# Minibinder mutations against a putative restriction endonuclease domain

A glycine sits in a helix of the target, a bacterial putative restriction endonuclease domain-containing protein. Having no side chain, it leaves an opening among the glutamates, aromatic rings and branched hydrophobic residues around it. A 67-residue minibinder is modelled against this surface.

Target sequence: MVISQSEYYISPQEYLEGEKVSDIKHEYIDGQVYAMAGASDAHVTVVGNVFILLRNHLRGSGCRVYMADMKAQIDVINRYFYPDVMVTCDTRDRESEYFKSYPCLIIEVLSESTEGFDRGKKFASYRHLESLQEYVLISPDRMSVECFRRNDQGQWVLYPYEQEQEVHLASVDFRCAIAEIYEDVLS

Starting binder sequence: RRAEIRSLRRKIEYHRERFERDARAIAEAARRGEISEEEARERYERAVVFFEFVQDRLEYKLELAEQ

Computed backbone of the complex, before any changes:
């Protein structure tokens, strides 16, 4: 039995207001908030490496790169997530201060607690974003980068990258040796 | 201003009472075997997250109103 469905619903407005004053971050799924756990050294280092690489690559391009603290809004299904790294090149996102609605690239760095969700339901949620061209999963404990790239038919094709390979993120015309993503991570 | 403060305090008390009621209901359901202890833990944790989120927002608004 559902214990009073109406009692456990937080509106999107209430969520956004509450996030401004909360001591921790929460992701939001249609009325429900989910507290986020802290990240490991390896996780944070991978996020930082990827952010620097993309920020340098996209400097002057009109695209903005965000890490950790910027929300992705999936309005059609009433979701807010905090991607580890997010790129948006859409000028409409410059009008929003606390979330972005039109990312072309989302990168999640995996953890044991979130991997199943990141691969399944979170990816399914992100696929509702018509702007999204690539969804990337990065393992912090071994050289593994999995890029799911949307083609012209709306299909999501997997391009895996492993040790000694060059990572290609076509959505932003970016390439790097996979080792650059793992600088100071696997030692 | 005074009316807003009273309203916020009532909401804070309401949600505290709601959380306590919900926590007891979860524990009782587990005791009766209607849900597993693992499910009860998950529901309790979710109730705590919801309660703390709502209360933090209300207490912040109350602090602003009392300034």
């Amino acid at each position: 039995m559902v214990i009073s469905q109406s009692e456990y619903y937080i509106s999107p407005q209430e969520y956004l207001e509450g996030e401004k004053v909360s001591d921790i971050k929460h992701e939001y799924i249609d009325g429900q908030v989910y507290a986020m756990a802290g990240a490991s050294d390896a996780h944070v280092t991978v996020v930082g490496n990827v952010f620097i690489l993309l920020r340098n690559h996209l400097r002057g391009s009109g695209c903005r790169v965000y890490m950790a603290d910027m929300k992705a809004q999936i309005d059609v299904i009433n979701r807010y997530f905090y991607p580890d790294v997010m790129v948006t090149c859409d000028t409409r996102d410059r009008e929003s201060e606390y979330f972005k609605s039109y990312p072309c690239l989302i990168i999640e760095v995996l953890s044991e607690s979130t991997e199943g969700f990141d691969r399944g339901k979170k990816f399914a949620s992100y696929r509702h974003l018509e702007s999204l061209q690539e969804y990337v999963l990065i393992s912090p404990d071994r050289m593994s980068v999995e890029c799911f790239r949307r083609n012209d038919q709306g299909q999501w094709v997997l391009y895996p990258y492993e040790q000694e390979q060059e990572v290609h993120l076509a959505s932003v015309d970016f390439r790097c040796a996979i080792a650059e993503i793992y600088e100071d991570v696997l030692s | 201003r005074r009316a807003e403060i009273r309203s916020l305090r009532r909401k804070i008390e309401y949600h505290r009472e709601r959380f306590e009621r919900d926590a007891r209901a979860i524990a009782e359901a587990a005791r009766r075997g209607e849900i597993s202890e693992e499910e009860a833990r998950e529901r309790y944790e979710r109730a705590v997250v919801f309660f703390e989120f709502v209360q933090d927002r209300l207490e912040y608004k109350l602090e602003l109103a009392e300034q």

All structures and binding outcomes here are computational estimates, and none has been measured.

At the start, the binder's first helix meets target E7 and Y8. Its second helix lies across target I10, the helix containing G18, and the strand containing V33. Every mutation is in the binder, and each design is built on the running best, initially the starting sequence.

## Design 1: V54N

Problem: Relative to the running best, would V54N be expected to raise or lower binding?

Solution: Neither; predicted binding is about the same. V54, on helix 2, rests against target I10, which the polar asparagine only grazes. Elsewhere, binder R57 and K61 gain salt bridges to target E14 and E17, while binder R46 and V49 lose contacts with the target strand. These changes may offset each other. V54 stays.

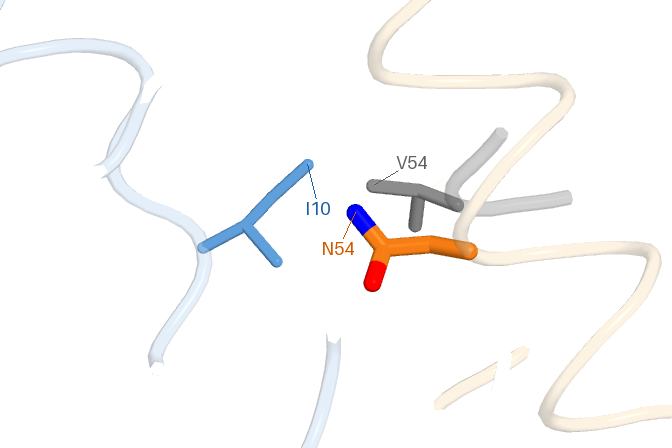
V54N beside target I10, with the old side chain in gray, the new one in orange and the target in blue. Only one of the repeated predictions is pictured each time, with dashes for its possible hydrogen bonds; the text counts only contacts that most of the models share.

## Design 2: Q55K

Problem: Is it true that Q55K would leave binding unaffected?

Solution: No, predicted binding rises sharply. Neither glutamine nor lysine at this helix 2 position makes a lasting target contact. Binder R46 loses a hydrogen bond to the backbone of target V33, and binder F53 loses touch with target E19, so the contacts do not explain the gain. Q55K is carried forward.

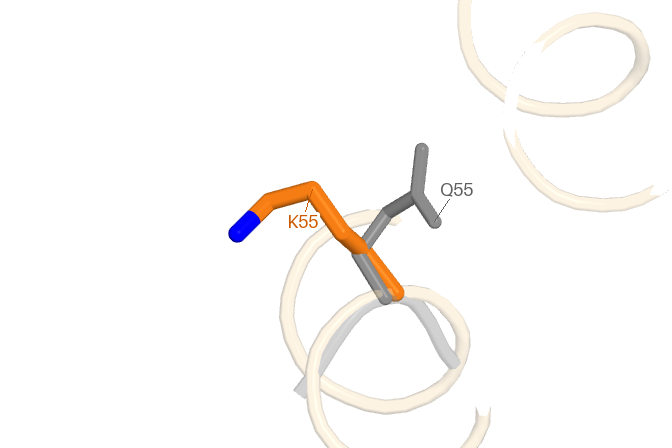
Q55K, with no target residue near enough to draw.

## Design 3: D22M, F50M, F53G and R57F

Problem: Suppose D22M, F50M, F53G and R57F were introduced together. What would happen to binding?

Solution: It is predicted to weaken greatly, and no reliable bound arrangement emerges. In the running best, D22 hydrogen-bonds to target Y8, F50 covers target Y8 through I10, and R57 pairs with target E17. Binder F53 nestles among target I10, Y15, G18, H26 and V33. Glycine would leave that pocket empty, a plausible cost, though no single mutation can be blamed. None is kept.

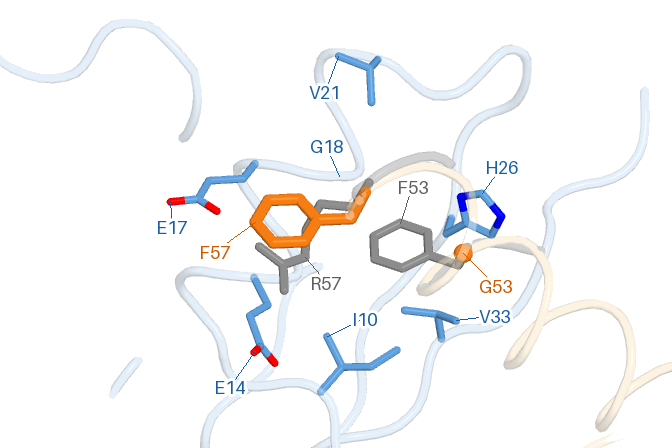
R57F and F53G laid onto the earlier pose, near target I10, E14, E17, G18, H26 and V33.

## Design 4: R18Q

Problem: True or false: the R18Q variant is predicted to bind less tightly than the running best.

Solution: True, predicted binding is far weaker. R18, on helix 1, lies against target E7 and Y8, forming a salt bridge and a backbone hydrogen bond with E7. Shorter, neutral glutamine cannot form that bridge, which may matter in this particular binder, but the variant's placement is too uncertain to tell. R18 stays.

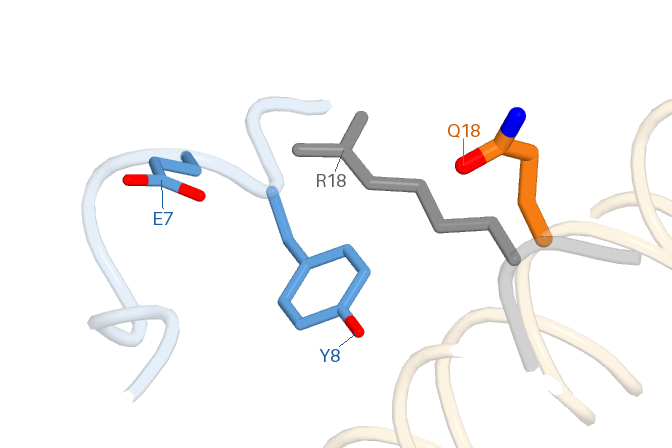
R18Q beside target E7 and Y8.

## Design 5: E34D, F50L, R57F and Y60I

Problem: Is binding impaired by combining E34D, F50L, R57F and Y60I?

Solution: Yes, severely in the prediction, which finds no dependable fit. Beforehand, the binder's loop residue E34 hydrogen-bonds to the backbone of target M1, and Y60 leans on target V21. The mutations shorten the loop side chain, remove the rings at 50 and 60, and erase the charge facing target E17. Their separate effects are unknown, and all are dropped.

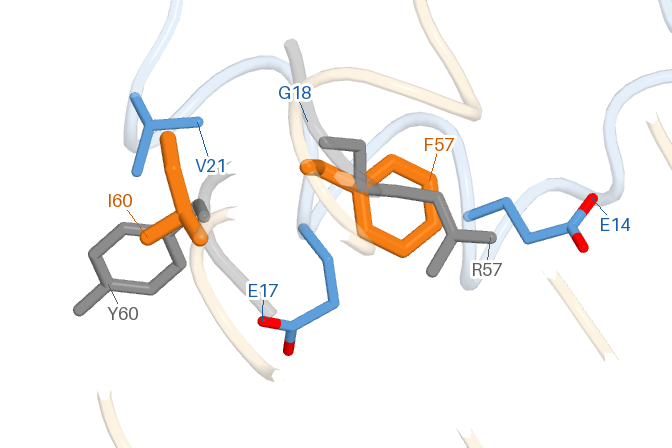
R57F and Y60I with target E14, E17, G18 and V21.

## Design 6: D56E

Problem: Assess whether D56E damages binding.

Solution: It does; predicted binding suffers. D56, on helix 2, only brushes target V21. The longer glutamate reaches target S22 and hydrogen-bonds to it and to the backbone of target D23, while binder R57 loses its packing against target E17. The new carboxylate also lies near the negative charge of target D23, so repulsion may outweigh the added bonds. D56E is dropped.

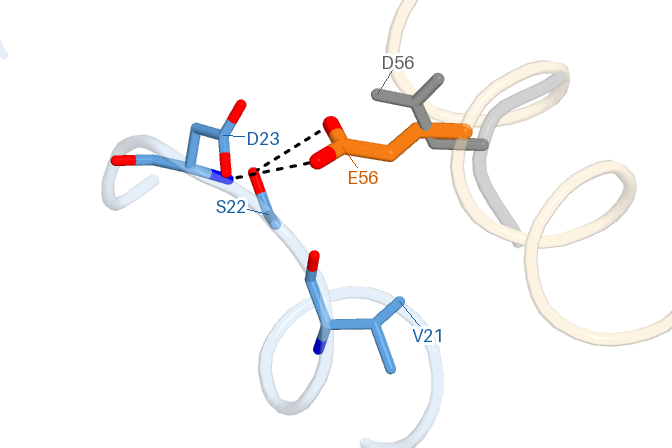
D56E with target V21, S22 and D23.

## Design 7: R57H

Problem: Would R57H be expected to raise or lower binding relative to the running best?

Solution: Lower it, and by a wide predicted margin. R57 stretches along target E14, E17 and G18, supplying both packing and a salt bridge. Histidine's short, mostly neutral ring probably replaces neither well, though the variant cannot be placed reliably. R57 stays.

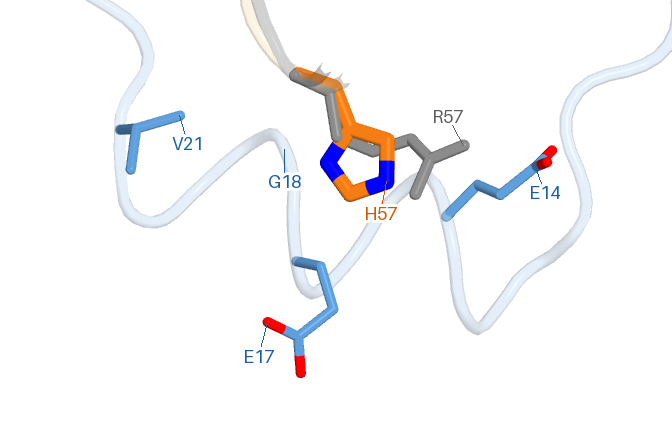
R57H facing target E14, E17, G18 and V21.

## Design 8: R18K, D22E, A25K and F53G

Problem: Is it true that R18K, D22E, A25K and F53G together would leave binding unaffected?

Solution: No, predicted binding drops steeply, leaving no convincing complex. In the running best, the three helix 1 residues between them touch target I3, E7 and Y8. R18K and D22E preserve charge but alter reach, and A25K adds bulk and charge. F53G again removes the pocket-filling ring, making it a suspect without isolating it. The running best stands.

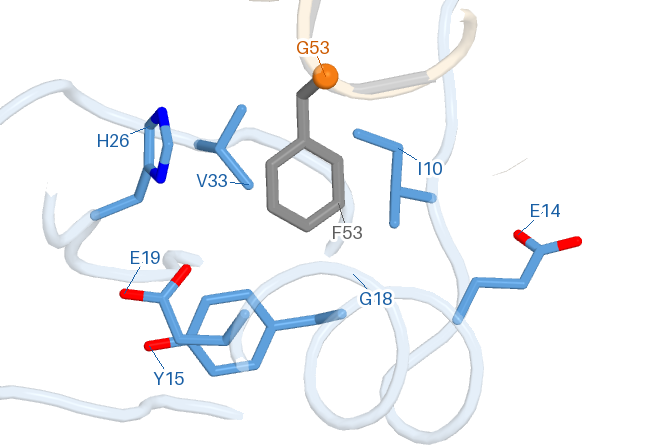
F53G laid onto the earlier pose, among target I10, Y15, G18, H26 and V33.

## Design 9: R18K, A25E, R57I and Y60K

Problem: Suppose the binder carried R18K, A25E, R57I and Y60K. How would its binding respond?

Solution: It is expected to weaken greatly. K18 trades arginine's contacts with target E7 and Y8 for a hydrogen bond to the backbone of target S6. E25 touches target M1, whereas alanine touches I3. I57 keeps target E14 and G18 but loses E17, and K60 still meets target V21. Target Y8 gains packing from binder H15 but loses its hydrogen bond to binder D22. Giving up two salt bridges without replacement may explain the decline. Nothing is kept.

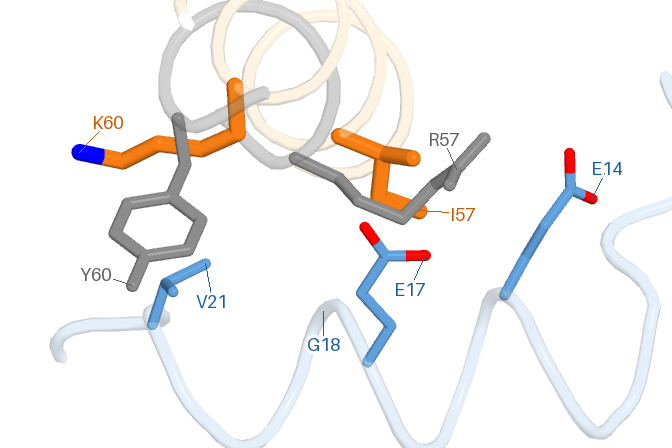
R57I and Y60K alongside target E14, E17, G18 and V21.

## Design 10: F53Y

Problem: True or false: the F53Y variant is expected to bind less tightly than the running best.

Solution: True; the predicted loss is large, and the binder has no clear position on the target. Tyrosine adds only a hydroxyl to the ring enclosed by target I10, Y15, G18, H26 and V33. The pocket seems to tolerate little extra length or polarity. F53 stays.

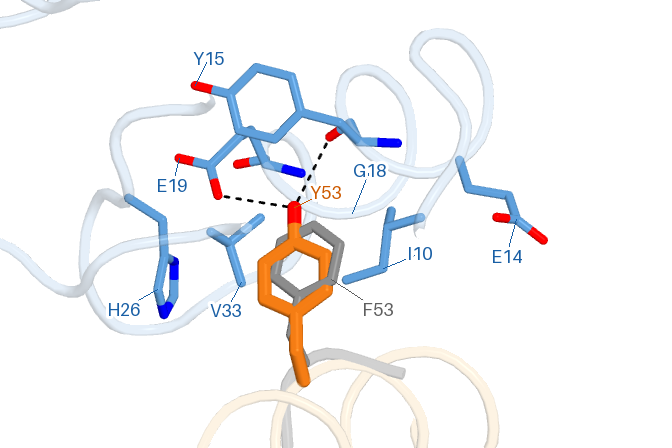
F53Y among target I10, Y15, G18, E19, H26 and V33.

## Design 11: D56T

Problem: Is binding impaired by D56T?

Solution: Not at all; predicted binding is enhanced. Threonine settles against target V21, which aspartate scarcely reaches. Its methyl group plausibly suits valine, and removing a negative charge may help near this acidic surface. Binder R57 loses packing against target E17, as it does with D56E, so that loss does not distinguish the two outcomes. D56T joins Q55K in the running best.

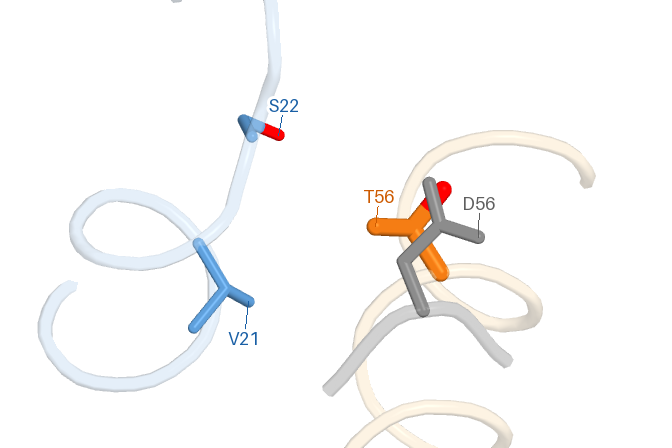
D56T next to target V21 and S22.

## Design 12: F53Q

Problem: Assess whether F53Q harms binding.

Solution: It does; predicted binding suffers heavily, with no trustworthy pose to inspect. A flexible, polar amide probably cannot reproduce the broad nonpolar face that phenylalanine presents to target I10, Y15 and V33. F53 is retained.

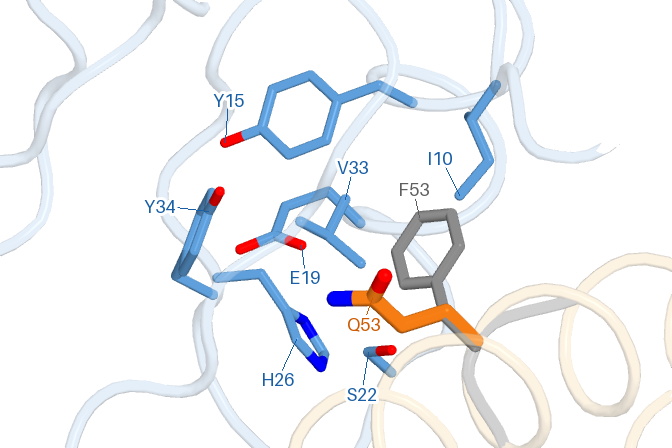
F53Q laid onto the earlier pose, near target I10, Y15, E19, H26 and V33.

## Design 13: R46W

Problem: Compared with the running best, should R46W raise or lower binding?

Solution: Lower it substantially, according to the prediction. R46, on helix 2, lies against target Y34 and hydrogen-bonds to the backbone of target V33. Rigid, bulky tryptophan may fit poorly along this strand, although its contacts cannot be established. R46 stays.

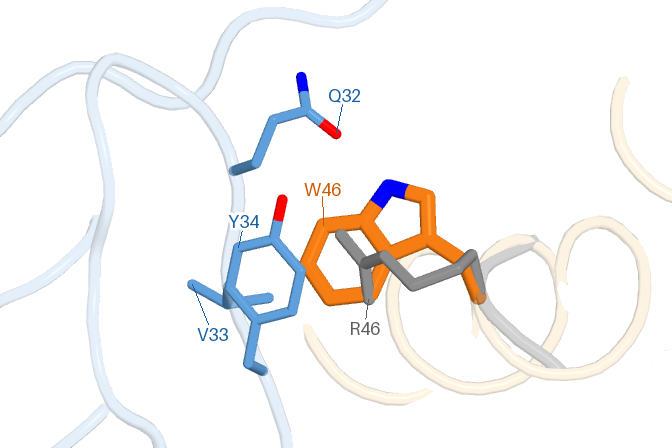
R46W laid onto the earlier pose, beside target Q32, V33 and Y34.

## Design 14: R18Q, R57L, Y60H and K61R

Problem: Is it true that combining R18Q, R57L, Y60H and K61R would leave binding unchanged?

Solution: No, predicted binding rises. Q18 keeps contact with target Y8 but lets go of E7. L57 gives up arginine's salt bridges and fits against target E14, E17 and G18, while H60 maintains contact with target V21. R61 packs against target E17 and forms a salt bridge with it, where lysine has no consistent partner.

Leucine and the new arginine may divide the packing and charge pairing that R57 handles alone, but no mutation can be credited separately. R18Q, very costly by itself in design 4, is evidently tolerable in this setting. All four are carried forward.

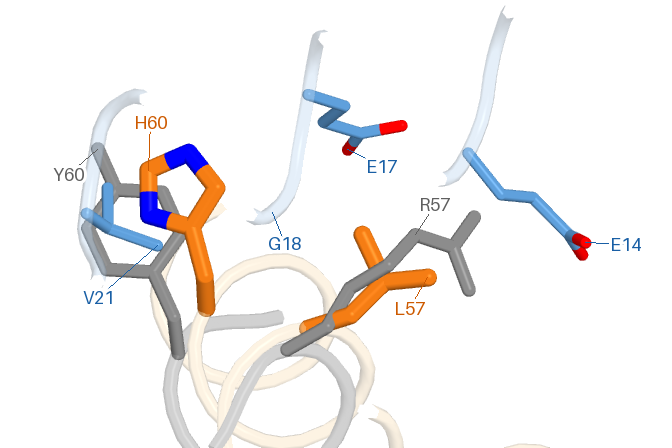
R57L and Y60H against target E14, E17, G18 and V21.

## Design 15: E13A

Problem: Suppose E13A were introduced. What would happen to binding?

Solution: Little change is predicted. Neither glutamate nor alanine at this helix 1 position engages the target steadily, which is consistent with a neutral result. The running best keeps E13.

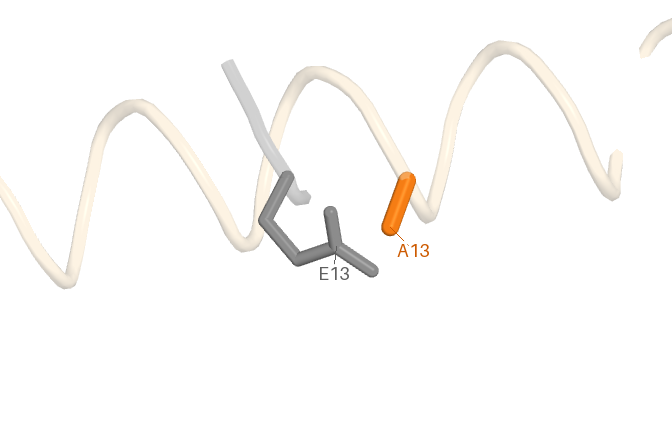
E13A, with no target residue close enough to show.

## Design 16: F53Y

Problem: True or false: F53Y, made in the present running best, is expected to loosen binding.

Solution: True, predicted binding is again far weaker. This time the tyrosine can be placed. It retains phenylalanine's contacts and adds hydrogen bonds to target E19 and the backbones of target Y15 and E19, while binder L57 loses contact with target G18. The new bonds may not repay the cost of stripping water from the hydroxyl and disturbing nearby packing. F53Y is dropped.

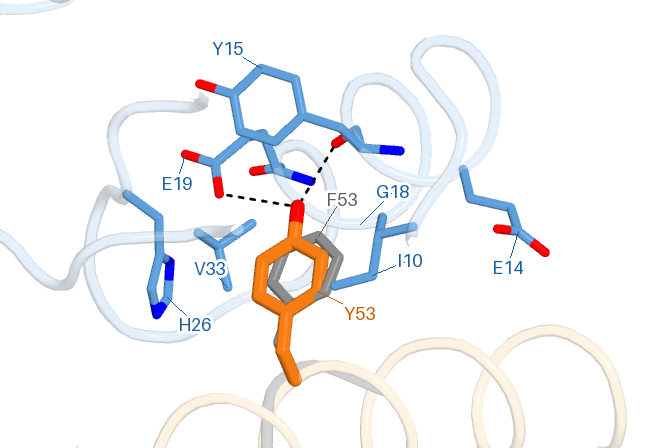
F53Y surrounded by target I10, Y15, G18, E19, H26 and V33.

## Design 17: A25E, F53H, L57I and R61S

Problem: Is binding impaired by A25E, F53H, L57I and R61S together?

Solution: Yes, predicted binding is badly impaired, and the bound arrangement is uncertain. A25E adds charge where alanine skims target V2, and F53H offers the pocket a smaller, more polar ring. L57I changes the branching over target G18, and serine at 61 cannot form the salt bridge to target E17. Any of these could contribute, and none is kept.

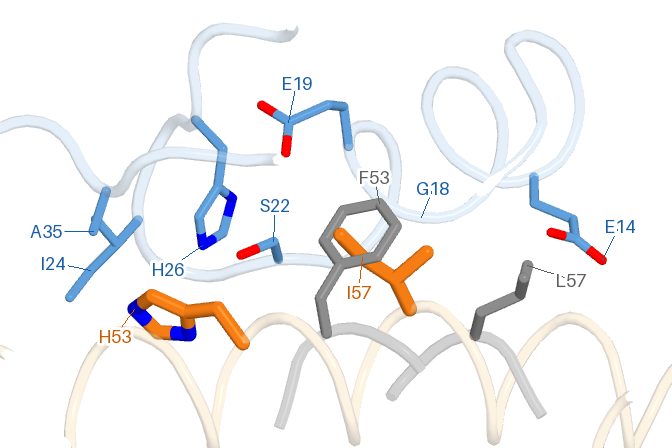
F53H and L57I near target E14, G18, E19, S22, I24, H26 and A35.

## What this target wants from a binder

The overall best is design 14, which carries R18Q, Q55K, D56T, R57L, Y60H and K61R. Its interface is modelled with confidence, and its predicted binding is far better than that of the start.

Final binder sequence: RRAEIRSLRRKIEYHREQFERDARAIAEAARRGEISEEEARERYERAVVFFEFVKTLLEHRLELAEQ

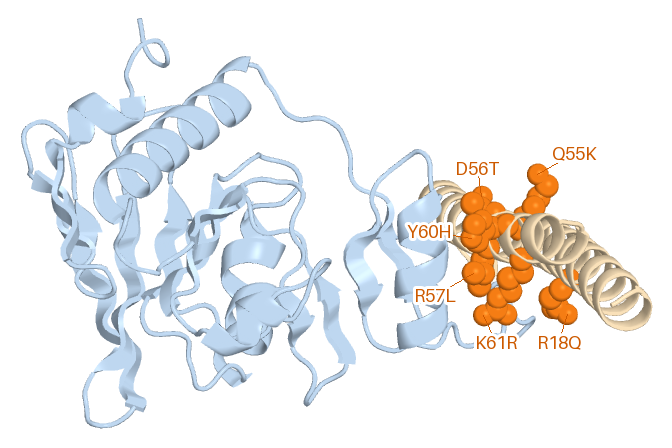
The whole final complex, with the target pale blue, the binder pale orange and the side chains that differ from the start as orange spheres.

The predictions favor an interface carried by helix 2 and centered on phenylalanine at 53, in the pocket formed by target I10, Y15, G18, H26 and V33. Nonpolar binder residues flank it: V49 on target V33 and A35, F50 on target Y8 and I10, and V54 on target I10, although position 54 also accepts asparagine. From helix 1, Q18 touches target Y8, but glutamine there is favored only with its accompanying mutations.

Along the target helix, the favored pattern combines packing over G18 with a positive charge near E17, as binder L57 and R61 provide. Small, neutral threonine at 56 and a ring at 60 meet target V21. Lysine at 55 is strongly favored for reasons the contacts do not reveal.

The predictions argue against replacing binder F53, even with tyrosine, and against tryptophan at 46, histidine at 57 and glutamate at 56. In these models, added hydrogen bonds do not appear to make up for a poor fit or a nearby like charge.